# An antibody interface on a DUF3572 protein

## The covered surface

The binder covers a largely helical surface on the DUF3572 domain-containing protein of *Rhizobium cremeum*. Its light chain lies over a hydrophobic patch, while its heavy chain reaches across to a helix end and the adjoining loop. All structures and binding effects described here are inferred by computation, not observed in experiment.

Target sequence: MKNSNIGVPAEETAVSVLTWLAGEPDMFGRFLALSGTRPDQLRQSIKDPAFLAGMLDFLMAHEPTLLAFCEATGTAPEDVVRASQHYTGPTLGSGEY

Starting antibody Fv: VH: EVQLVESGGGLVQPGKSLKLSCEASGFTFSSYIMHWVRQAPGRGLESVAYINRNGSLTKYADAVKGRFTVSRDNAKNLLFLQMNILKSEDTAMYYCARELPGFDYWGQGTMVTVSS VL: DIQMTQSPSSLPASLGDRVTINCQASQDVKFLLNWYQQKPGKAPKLLIYYADSLEDGVPSRFSGSGSGRDSSFTISSLESEDIGSYYCQQNIWNSFTFGPGTKLEIK

Co-folded model of the target and the binder:
Amino acid sequence: MKNSNIGVPAEETAVSVLTWLAGEPDMFGRFLALSGTRPDQLRQSIKDPAFLAGMLDFLMAHEPTLLAFCEATGTAPEDVVRASQHYTGPTLGSGEY
Amino acid sequence: EVQLVESGGGLVQPGKSLKLSCEASGFTFSSYIMHWVRQAPGRGLESVAYINRNGSLTKYADAVKGRFTVSRDNAKNLLFLQMNILKSEDTAMYYCARELPGFDYWGQGTMVTVSS
Amino acid sequence: DIQMTQSPSSLPASLGDRVTINCQASQDVKFLLNWYQQKPGKAPKLLIYYADSLEDGVPSRFSGSGSGRDSSFTISSLESEDIGSYYCQQNIWNSFTFGPGTKLEIK
């Protein structure tokens, strides 16, 4: 994966969230249950953009969780918002203005 | 291109202090968690310290707690390791490394020799 | 703290051999396990992340497998350039522990 001089790519932010969340056993278990992901599906799921989008939504749905991630990693909350927008964003024909 | 360059190593007597630097280029330094890893001559790799993206959280190996301090200056793309009360067992090559899931880029290291 | 072990500690092998190195963690590390190669006199190089994902530019003869507490690293057909030491590493967030290493030598 190639880094740029103008900030953290959304994919790198998603990877950081995945790494942090997978190390939080209770919270990760809740995310997997909500996403309908069985443990034997996990290796394929983490490659799926839809799974990563759901993970970012899970993180952003509860502000204390988002803040815990940001404090642990030193990530700006705006980077998480930007990553979420990347996985759901400019190709939205879903009714966004 | 990503580059990490360590400096500040040398020969030092036990009980003295030394400050290592790592200069980063070719990427947005403030966006990455950074690590110090050491390797004693003929030995394996040992994590020494890490510092999160904005410097608000640090962690240390038990062997160096209370003696070493990791810090960063994101405006200058610099990572530091202040090593106090050096012991002979701190003799090692010291690498800085960038974290993605895994340490995807390493410097070439700076050698610290602690000997009387 | 998570302790990591590797076996074997030293591995003599012939060119063309299939080589396997094992890594065991004292706790479940899920897929948060990496493999590094270190050639003599050089800095380590990341080969495998997330237990089985190949880093860009790494030859396909290298592979990783496993999860939880037990993982392995395989070279499908040993080449002379593969000589060096190999390290596993767990990276549960805020905790990064290397295995003791495996020295791979040509017989």
């Amino acid at each position: 994966m190639k880094n740029s001089n103008i900030g953290v790519p959304a994919e790198e932010t998603a990877v950081s969230v995945l790494t942090w969340l997978a190390g939080e056993p209770d919270m990760f278990g809740r995310f997997l249950a909500l996403s309908g992901t069985r443990p034997d599906q996990l290796r394929q799921s983490i490659k799926d953009p839809a799974f990563l989008a759901g993970m970012l939504d899970f993180l952003m749905a509860h502000e204390p969780t988002l803040l815990a991630f940001c404090e642990a990693t030193g990530t700006a909350p705006e980077d998480v918002v930007r990553a979420s927008q990347h996985y759901t964003g400019p190709t939205l024909g879903s009714g966004e203005y | 291109e990503v580059q990490l360059v360590e400096s500040g190593g040398g020969l030092v007597q036990p009980g003295k202090s030394l400050k290592l630097s790592c200069e980063a280029s070719g990427f947005t330094f403030s966006s990455y968690i950074m690590h110090w890893v050491r390797q004693a001559p003929g030995r394996g790799l040992e994590s020494v310290a890490y510092i999160n993206r904005n410097g608000s959280l640090t962690k240390y190996a038990d062997a160096v707690k209370g003696r070493f301090t990791v810090s960063r200056d994101n405006a200058k793309n610099l990572l530091f390791l202040q090593m106090n009360i050096l012991k002979s067992e701190d003799t090692a090559m010291y690498y800085c490394a960038r974290e993605l899931p895994g340490f995807d880029y390493w410097g070439q290291g700076t050698m610290v020799t602690v000997s009387s | 703290d998570i302790q990591m072990t590797q076996s074997p500690s030293s591995l003599p092998a012939s060119l063309g051999d299939r080589v396997t190195i094992n890594c065991q963690a004292s706790q479940d590390v899920k897929f948060l396990l990496n493999w590094y190669q270190q050639k003599p006199g050089k800095a380590p190089k990341l080969l495998i992340y997330y237990a089985d994902s190949l880093e860009d530019g790494v030859p396909s003869r290298f592979s990783g497998s496993g999860s939880g507490r037990d993982s392995s690293f395989t070279i499908s057909s040993l080449e002379s350039e593969d000589i060096g030491s190999y390290y596993c590493q767990q990276n549960i967030w805020n905790s990064f522990t290397f295995g003791p290493g495996t020295k791979l030598e040509i017989k």

Binder residues carry H: or L: for the heavy or light chain, and unprefixed residues belong to the target. Numbering is sequential along each chain. Each candidate is built on, and compared with, the reference, meaning the best design so far.

## The heavy-chain loops

The first candidate, H:p.Asn52Asp, alters a CDR-H2 residue that hydrogen-bonds to the backbone of Glu71 and Ala72 and rests against Thr73 and Gly74. Much weaker binding is computed, and no reliable pose emerges. Aspartate keeps the shape but cannot donate a hydrogen bond, and its charge probably suits the backbone carbonyls of a helix end poorly.

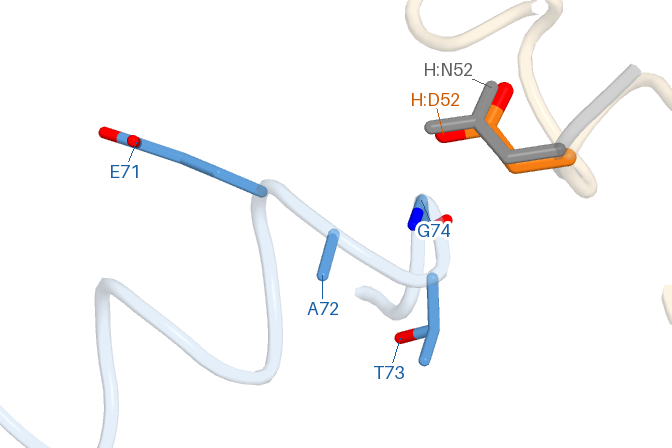
H:p.Asn52Asp, laid onto the reference pose beside Glu71 to Gly74, with the old side chain gray, the new one orange and target residues blue. Each close-up shows one of several predicted models, with close polar atoms joined by dashes; the text follows the consensus of the predictions, so the two can differ.

In CDR-H3, H:p.Pro101Val replaces a proline lying against Val15. The mutation is predicted to enhance affinity and enters the reference. Valine touches the same residue, so the contacts do not explain the gain, though a branched side chain or freer backbone may fit better.

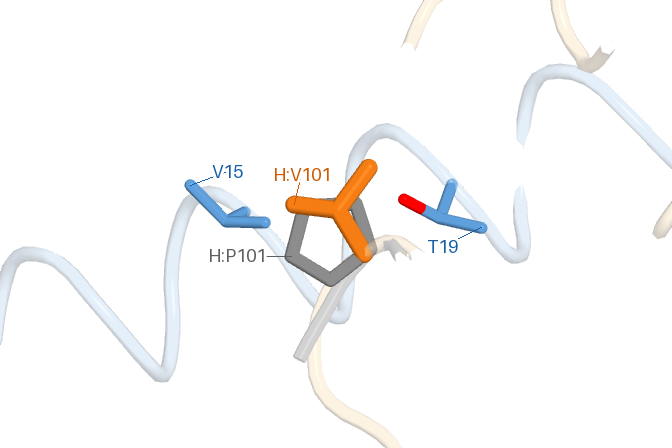
H:p.Pro101Val with Val15 and Thr19.

H:p.Asn52Ser shortens the side chain bonded to the Glu71 backbone. This binder is expected to engage the target far less tightly than the reference, and its placement is uncertain. Serine can donate a hydrogen bond but presumably lacks the reach.

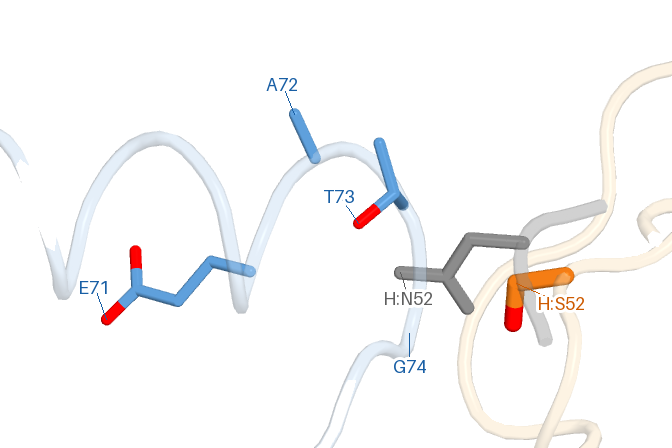
H:p.Asn52Ser beside Glu71 to Gly74.

The neighbouring H:p.Arg53Phe removes an arginine that hydrogen-bonds to Ser16, Thr75 and the Thr73 backbone while lying along Thr73 and Gly74. Computed binding is much weaker, with no dependable pose. A phenyl ring offers bulk but none of the donors this polar site appears to need.

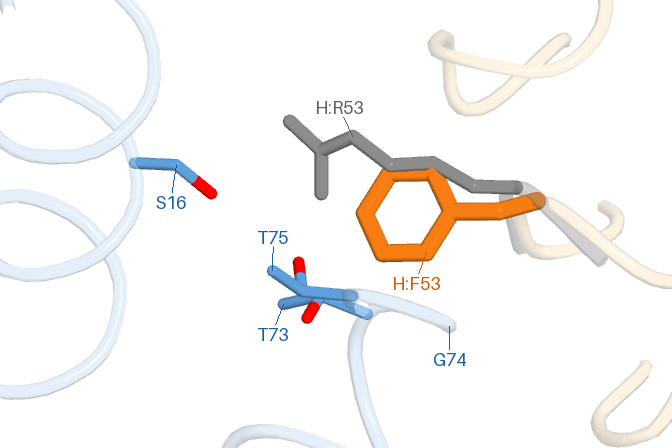
H:p.Arg53Phe, laid onto the reference pose, with Ser16 and Thr73 to Thr75.

## Around Arg43 and Glu12

L:p.Asp52Met changes the CDR-L2 residue that forms a salt bridge with Arg43. The prediction marks it as strongly affinity-reducing. Methionine only grazes Arg43, while L:Lys30 loses Phe28 and L:Phe31 loses Ile46, suggesting that the charge pair also steadies nearby packing.

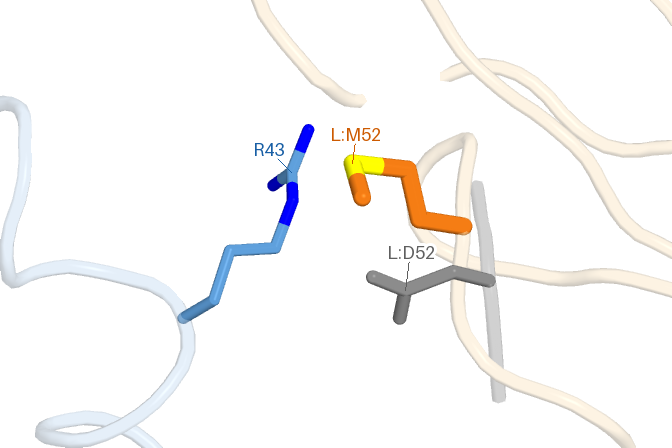
L:p.Asp52Met with Arg43.

In CDR-H1, H:p.Tyr32Gly deletes a side chain hydrogen-bonded to Glu12. The resulting binder is modelled as engaging more tightly and becomes the reference. Glycine makes no lasting contact, but H:Arg98 now forms a salt bridge with Glu12, and H:Arg53 reaches Val8. Removing the ring plausibly gives these neighbours room.

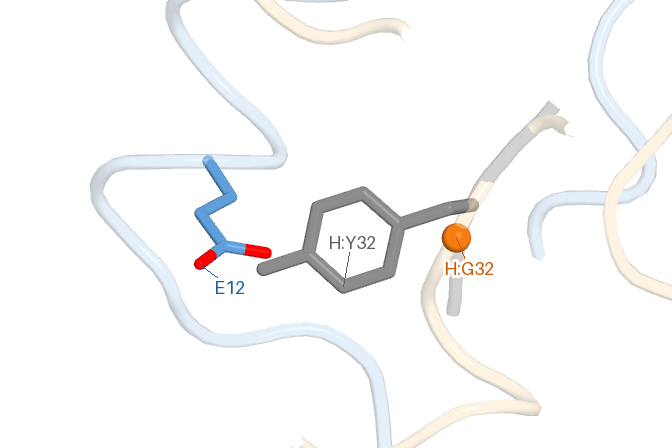
H:p.Tyr32Gly with Glu12.

The next candidate combines H:p.Arg53Leu, H:p.Arg98Gly, L:p.Asp52Tyr and L:p.Ser53Val. The original residues supply, respectively, the hydrogen bonds around Ser16 and Thr75, the bridge to Glu12, the bridge to Arg43 and a glancing contact with Arg43. Far weaker binding is computed, and the complex cannot be placed with confidence. The combined loss of polar pairings is a likely cause, although no mutation is isolated.

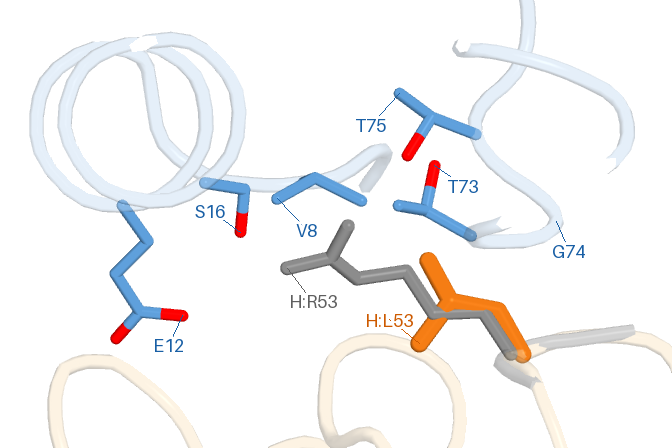
H:p.Arg53Leu, laid onto the reference pose, with Val8, Glu12, Ser16 and Thr73 to Thr75.

## The Thr19 helix and the Thr73 turn

H:p.Leu57Tyr is tested together with three CDR-L3 mutations, L:p.Asn91Ala, L:p.Trp93Ile and L:p.Asn94Pro. Beforehand, H:Leu57 rests on Ala72, L:Asn91 brushes Thr19, L:Trp93 lies against Trp20 and Ala72, and L:Asn94 has no persistent partner. The set is predicted to enhance affinity, and all four are carried forward.

L:Ile93 now packs against Thr19 and Trp20. H:Tyr57 only skims Glu71 and Ala72, L:Ala91 still brushes Thr19, L:Pro94 stays clear, and L:Ile92 loses Gly23. Isoleucine may fit the helix better and proline may stiffen the loop, but the credit cannot be divided.

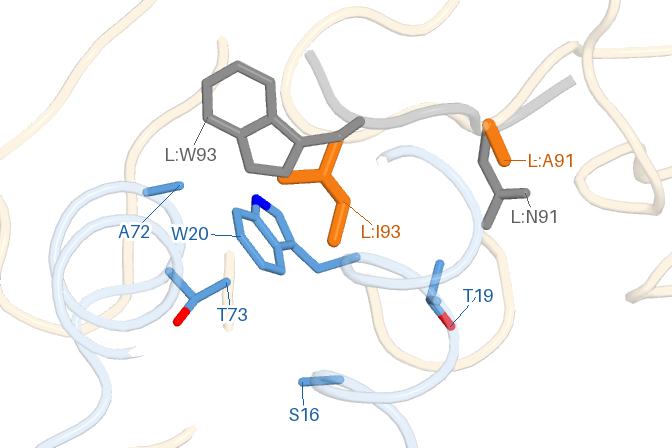
L:p.Trp93Ile and L:p.Asn91Ala with Ser16, Thr19, Trp20, Ala72 and Thr73.

H:p.Asn52Gln lengthens the amide that bonds to the Glu71 backbone. This binder is expected to engage far less tightly, and no trustworthy pose is found. Since the functional group is unchanged, the site seems to demand exact length as well as a donor.

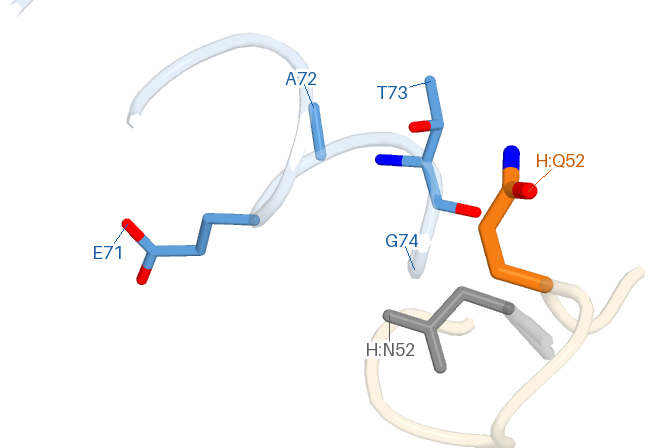
H:p.Asn52Gln beside Glu71 to Gly74.

In CDR-L1, L:p.Leu32Asp replaces a leucine packed against Thr19 and Ala22. Computed binding is much weaker. Aspartate keeps only Thr19 and the binder shifts, separating L:Phe31 from Leu18, H:Ser31 from Val8 and H:Arg53 from Thr73. Burying a charge against this uncharged surface is probably costly enough to disturb both chains.

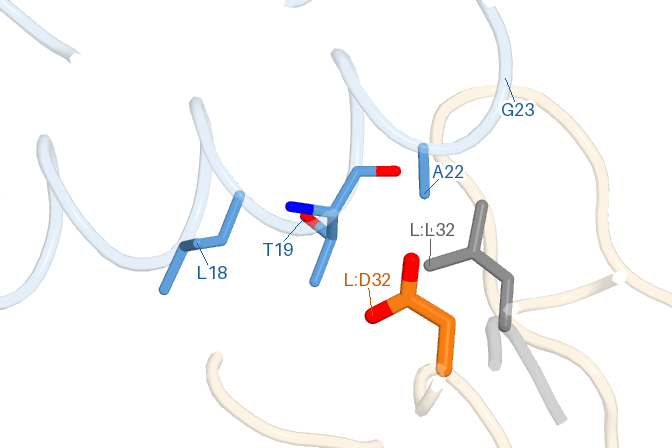
L:p.Leu32Asp with Leu18, Thr19, Ala22 and Gly23.

H:p.Arg53Gly removes the side chain that contacts Val8 and bonds to Ser16 and Thr75. It is predicted to reduce affinity severely, leaving the pose unresolved. Glycine could in principle retain the backbone bond to Thr73, so that bond alone seems insufficient.

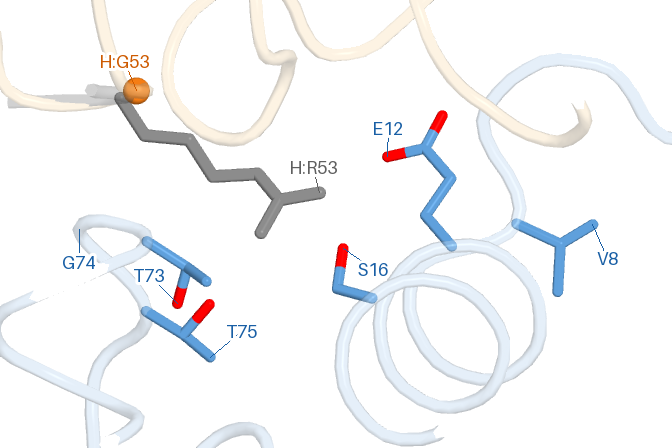
H:p.Arg53Gly with Val8, Glu12, Ser16 and Thr73 to Thr75.

## The light-chain edge and CDR-H2

L:p.Asp52Glu extends the acid paired with Arg43. The binder is modelled as engaging about as tightly as the reference, which stays unchanged. The salt bridge survives, suggesting that charge matters more than length here. Elsewhere, H:Tyr57 gains Ala72 and L:Ile92 gains Gly23, while L:Phe31 loses Ala22 and L:Tyr50 loses its bond to Thr19.

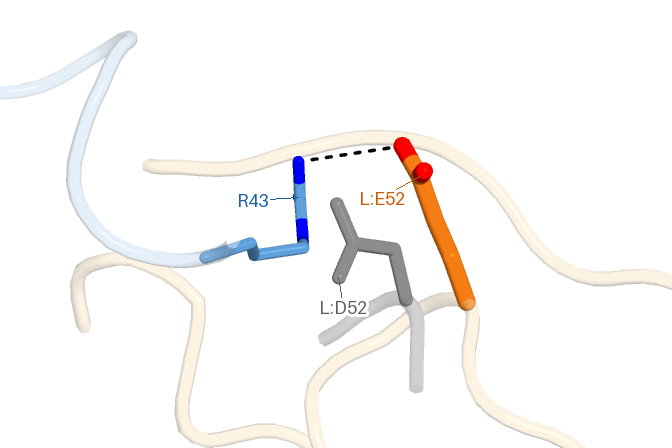
L:p.Asp52Glu with Arg43.

L:p.Lys30Gly removes a CDR-L1 side chain resting on Phe28. Computed binding is essentially unaltered, and the mutation is not retained. Glycine makes no stable contact, so the lysine's packing probably contributes little.

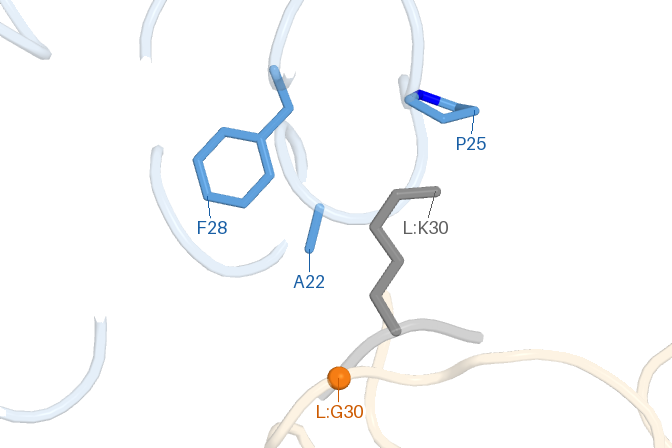
L:p.Lys30Gly with Ala22, Pro25 and Phe28.

Another candidate joins H:p.Arg53Ala, L:p.Lys30Tyr, L:p.Leu32Ser and L:p.Asp52Gly. These alter, in turn, the arginine bonded to Ser16 and Thr75, the lysine on Phe28, the leucine on Thr19 and Ala22, and the partner of Arg43. The combination is predicted to be strongly affinity-reducing.

H:Ala53 keeps only the Thr73 backbone bond and contact with Gly74, and L:Gly52 leaves Arg43 unpaired. L:Tyr30 meets Pro25, L:Ser32 bonds to the backbone of Ala22 and Gly23, and L:Ile92 regains Gly23. These additions apparently cannot offset the losses, whose separate costs are unknown.

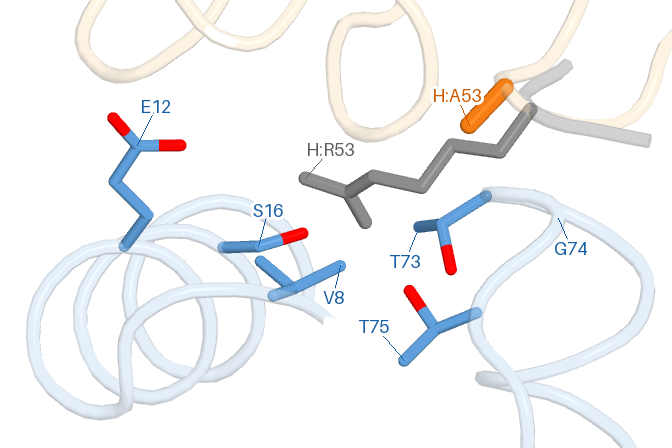
H:p.Arg53Ala with Val8, Glu12, Ser16 and Thr73 to Thr75.

H:p.Asn52Phe puts a ring in place of the amide bonded to the Glu71 backbone. This binder is expected to engage far less tightly and has no well-defined pose. Phenylalanine lacks a side-chain donor and probably crowds the turn.

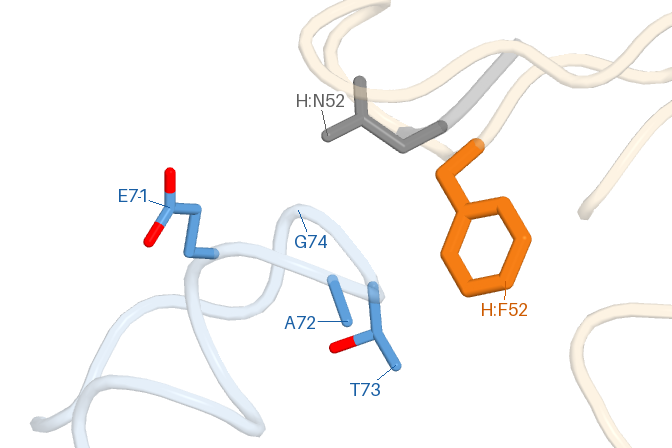
H:p.Asn52Phe beside Glu71 to Gly74.

H:p.Asn54Leu changes a CDR-H2 residue in only marginal contact with Gly74. Computed binding is about the same, so the reference stands. Leucine settles against Gly74, H:Tyr57 gains Ala72 and L:Ile92 gains Gly23, but this peripheral packing seems to add little.

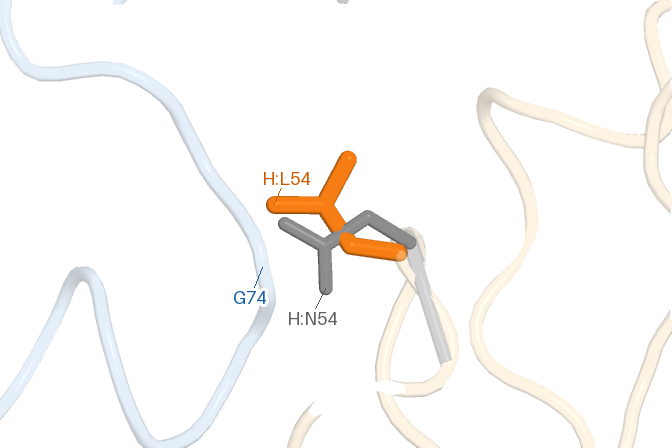
H:p.Asn54Leu with Gly74.

## The assembled interface

The best design carries H:p.Tyr32Gly, H:p.Leu57Tyr, H:p.Pro101Val, L:p.Asn91Ala, L:p.Trp93Ile and L:p.Asn94Pro. It has a confidently modelled interface and is predicted to bind far better than the starting antibody.

Its sequence: VH: EVQLVESGGGLVQPGKSLKLSCEASGFTFSSGIMHWVRQAPGRGLESVAYINRNGSYTKYADAVKGRFTVSRDNAKNLLFLQMNILKSEDTAMYYCARELVGFDYWGQGTMVTVSS VL: DIQMTQSPSSLPASLGDRVTINCQASQDVKFLLNWYQQKPGKAPKLLIYYADSLEDGVPSRFSGSGSGRDSSFTISSLESEDIGSYYCQQAIIPSFTFGPGTKLEIK

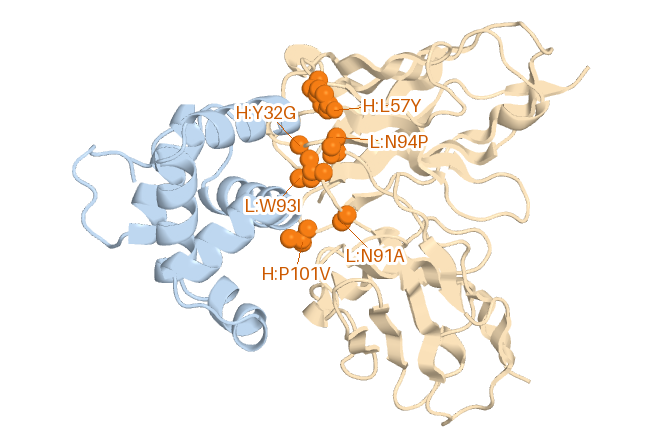
The whole final complex, with the target pale blue, the binder pale orange and side chains that differ from the start shown as orange spheres.

The predictions favor precise polar chemistry around the target's Glu71 to Thr75. H:Asn52 supplies an amide of suitable length for the Glu71 backbone, and H:Arg53 supplies a long donor for Ser16 and Thr75. Every tested replacement of either accompanies a large predicted loss. Opposite Arg43, position 52 of the light chain favors an acid, either aspartate or glutamate.

Between these sites, the models favor hydrophobic cover: H:Leu100 and H:Val101 on Val15, L:Leu32 on Thr19 and Ala22, and L:Ile93 on Thr19 and Trp20, though the last is supported only as part of a set. L:Phe31 and L:Tyr50 add aromatic packing around Leu18 but remain untested. Near Glu12, glycine is favored over tyrosine at heavy-chain position 32. In the best design, H:Ser31 hydrogen-bonds to Glu12, and the earlier H:Arg98 bridge is not among the main contacts.

L:Lys30 and H:Asn54 appear to tolerate change. The changes to avoid, on these predictions, are placing an acid at L:Leu32, neutralizing the partner of Arg43, and substituting H:Asn52 or H:Arg53.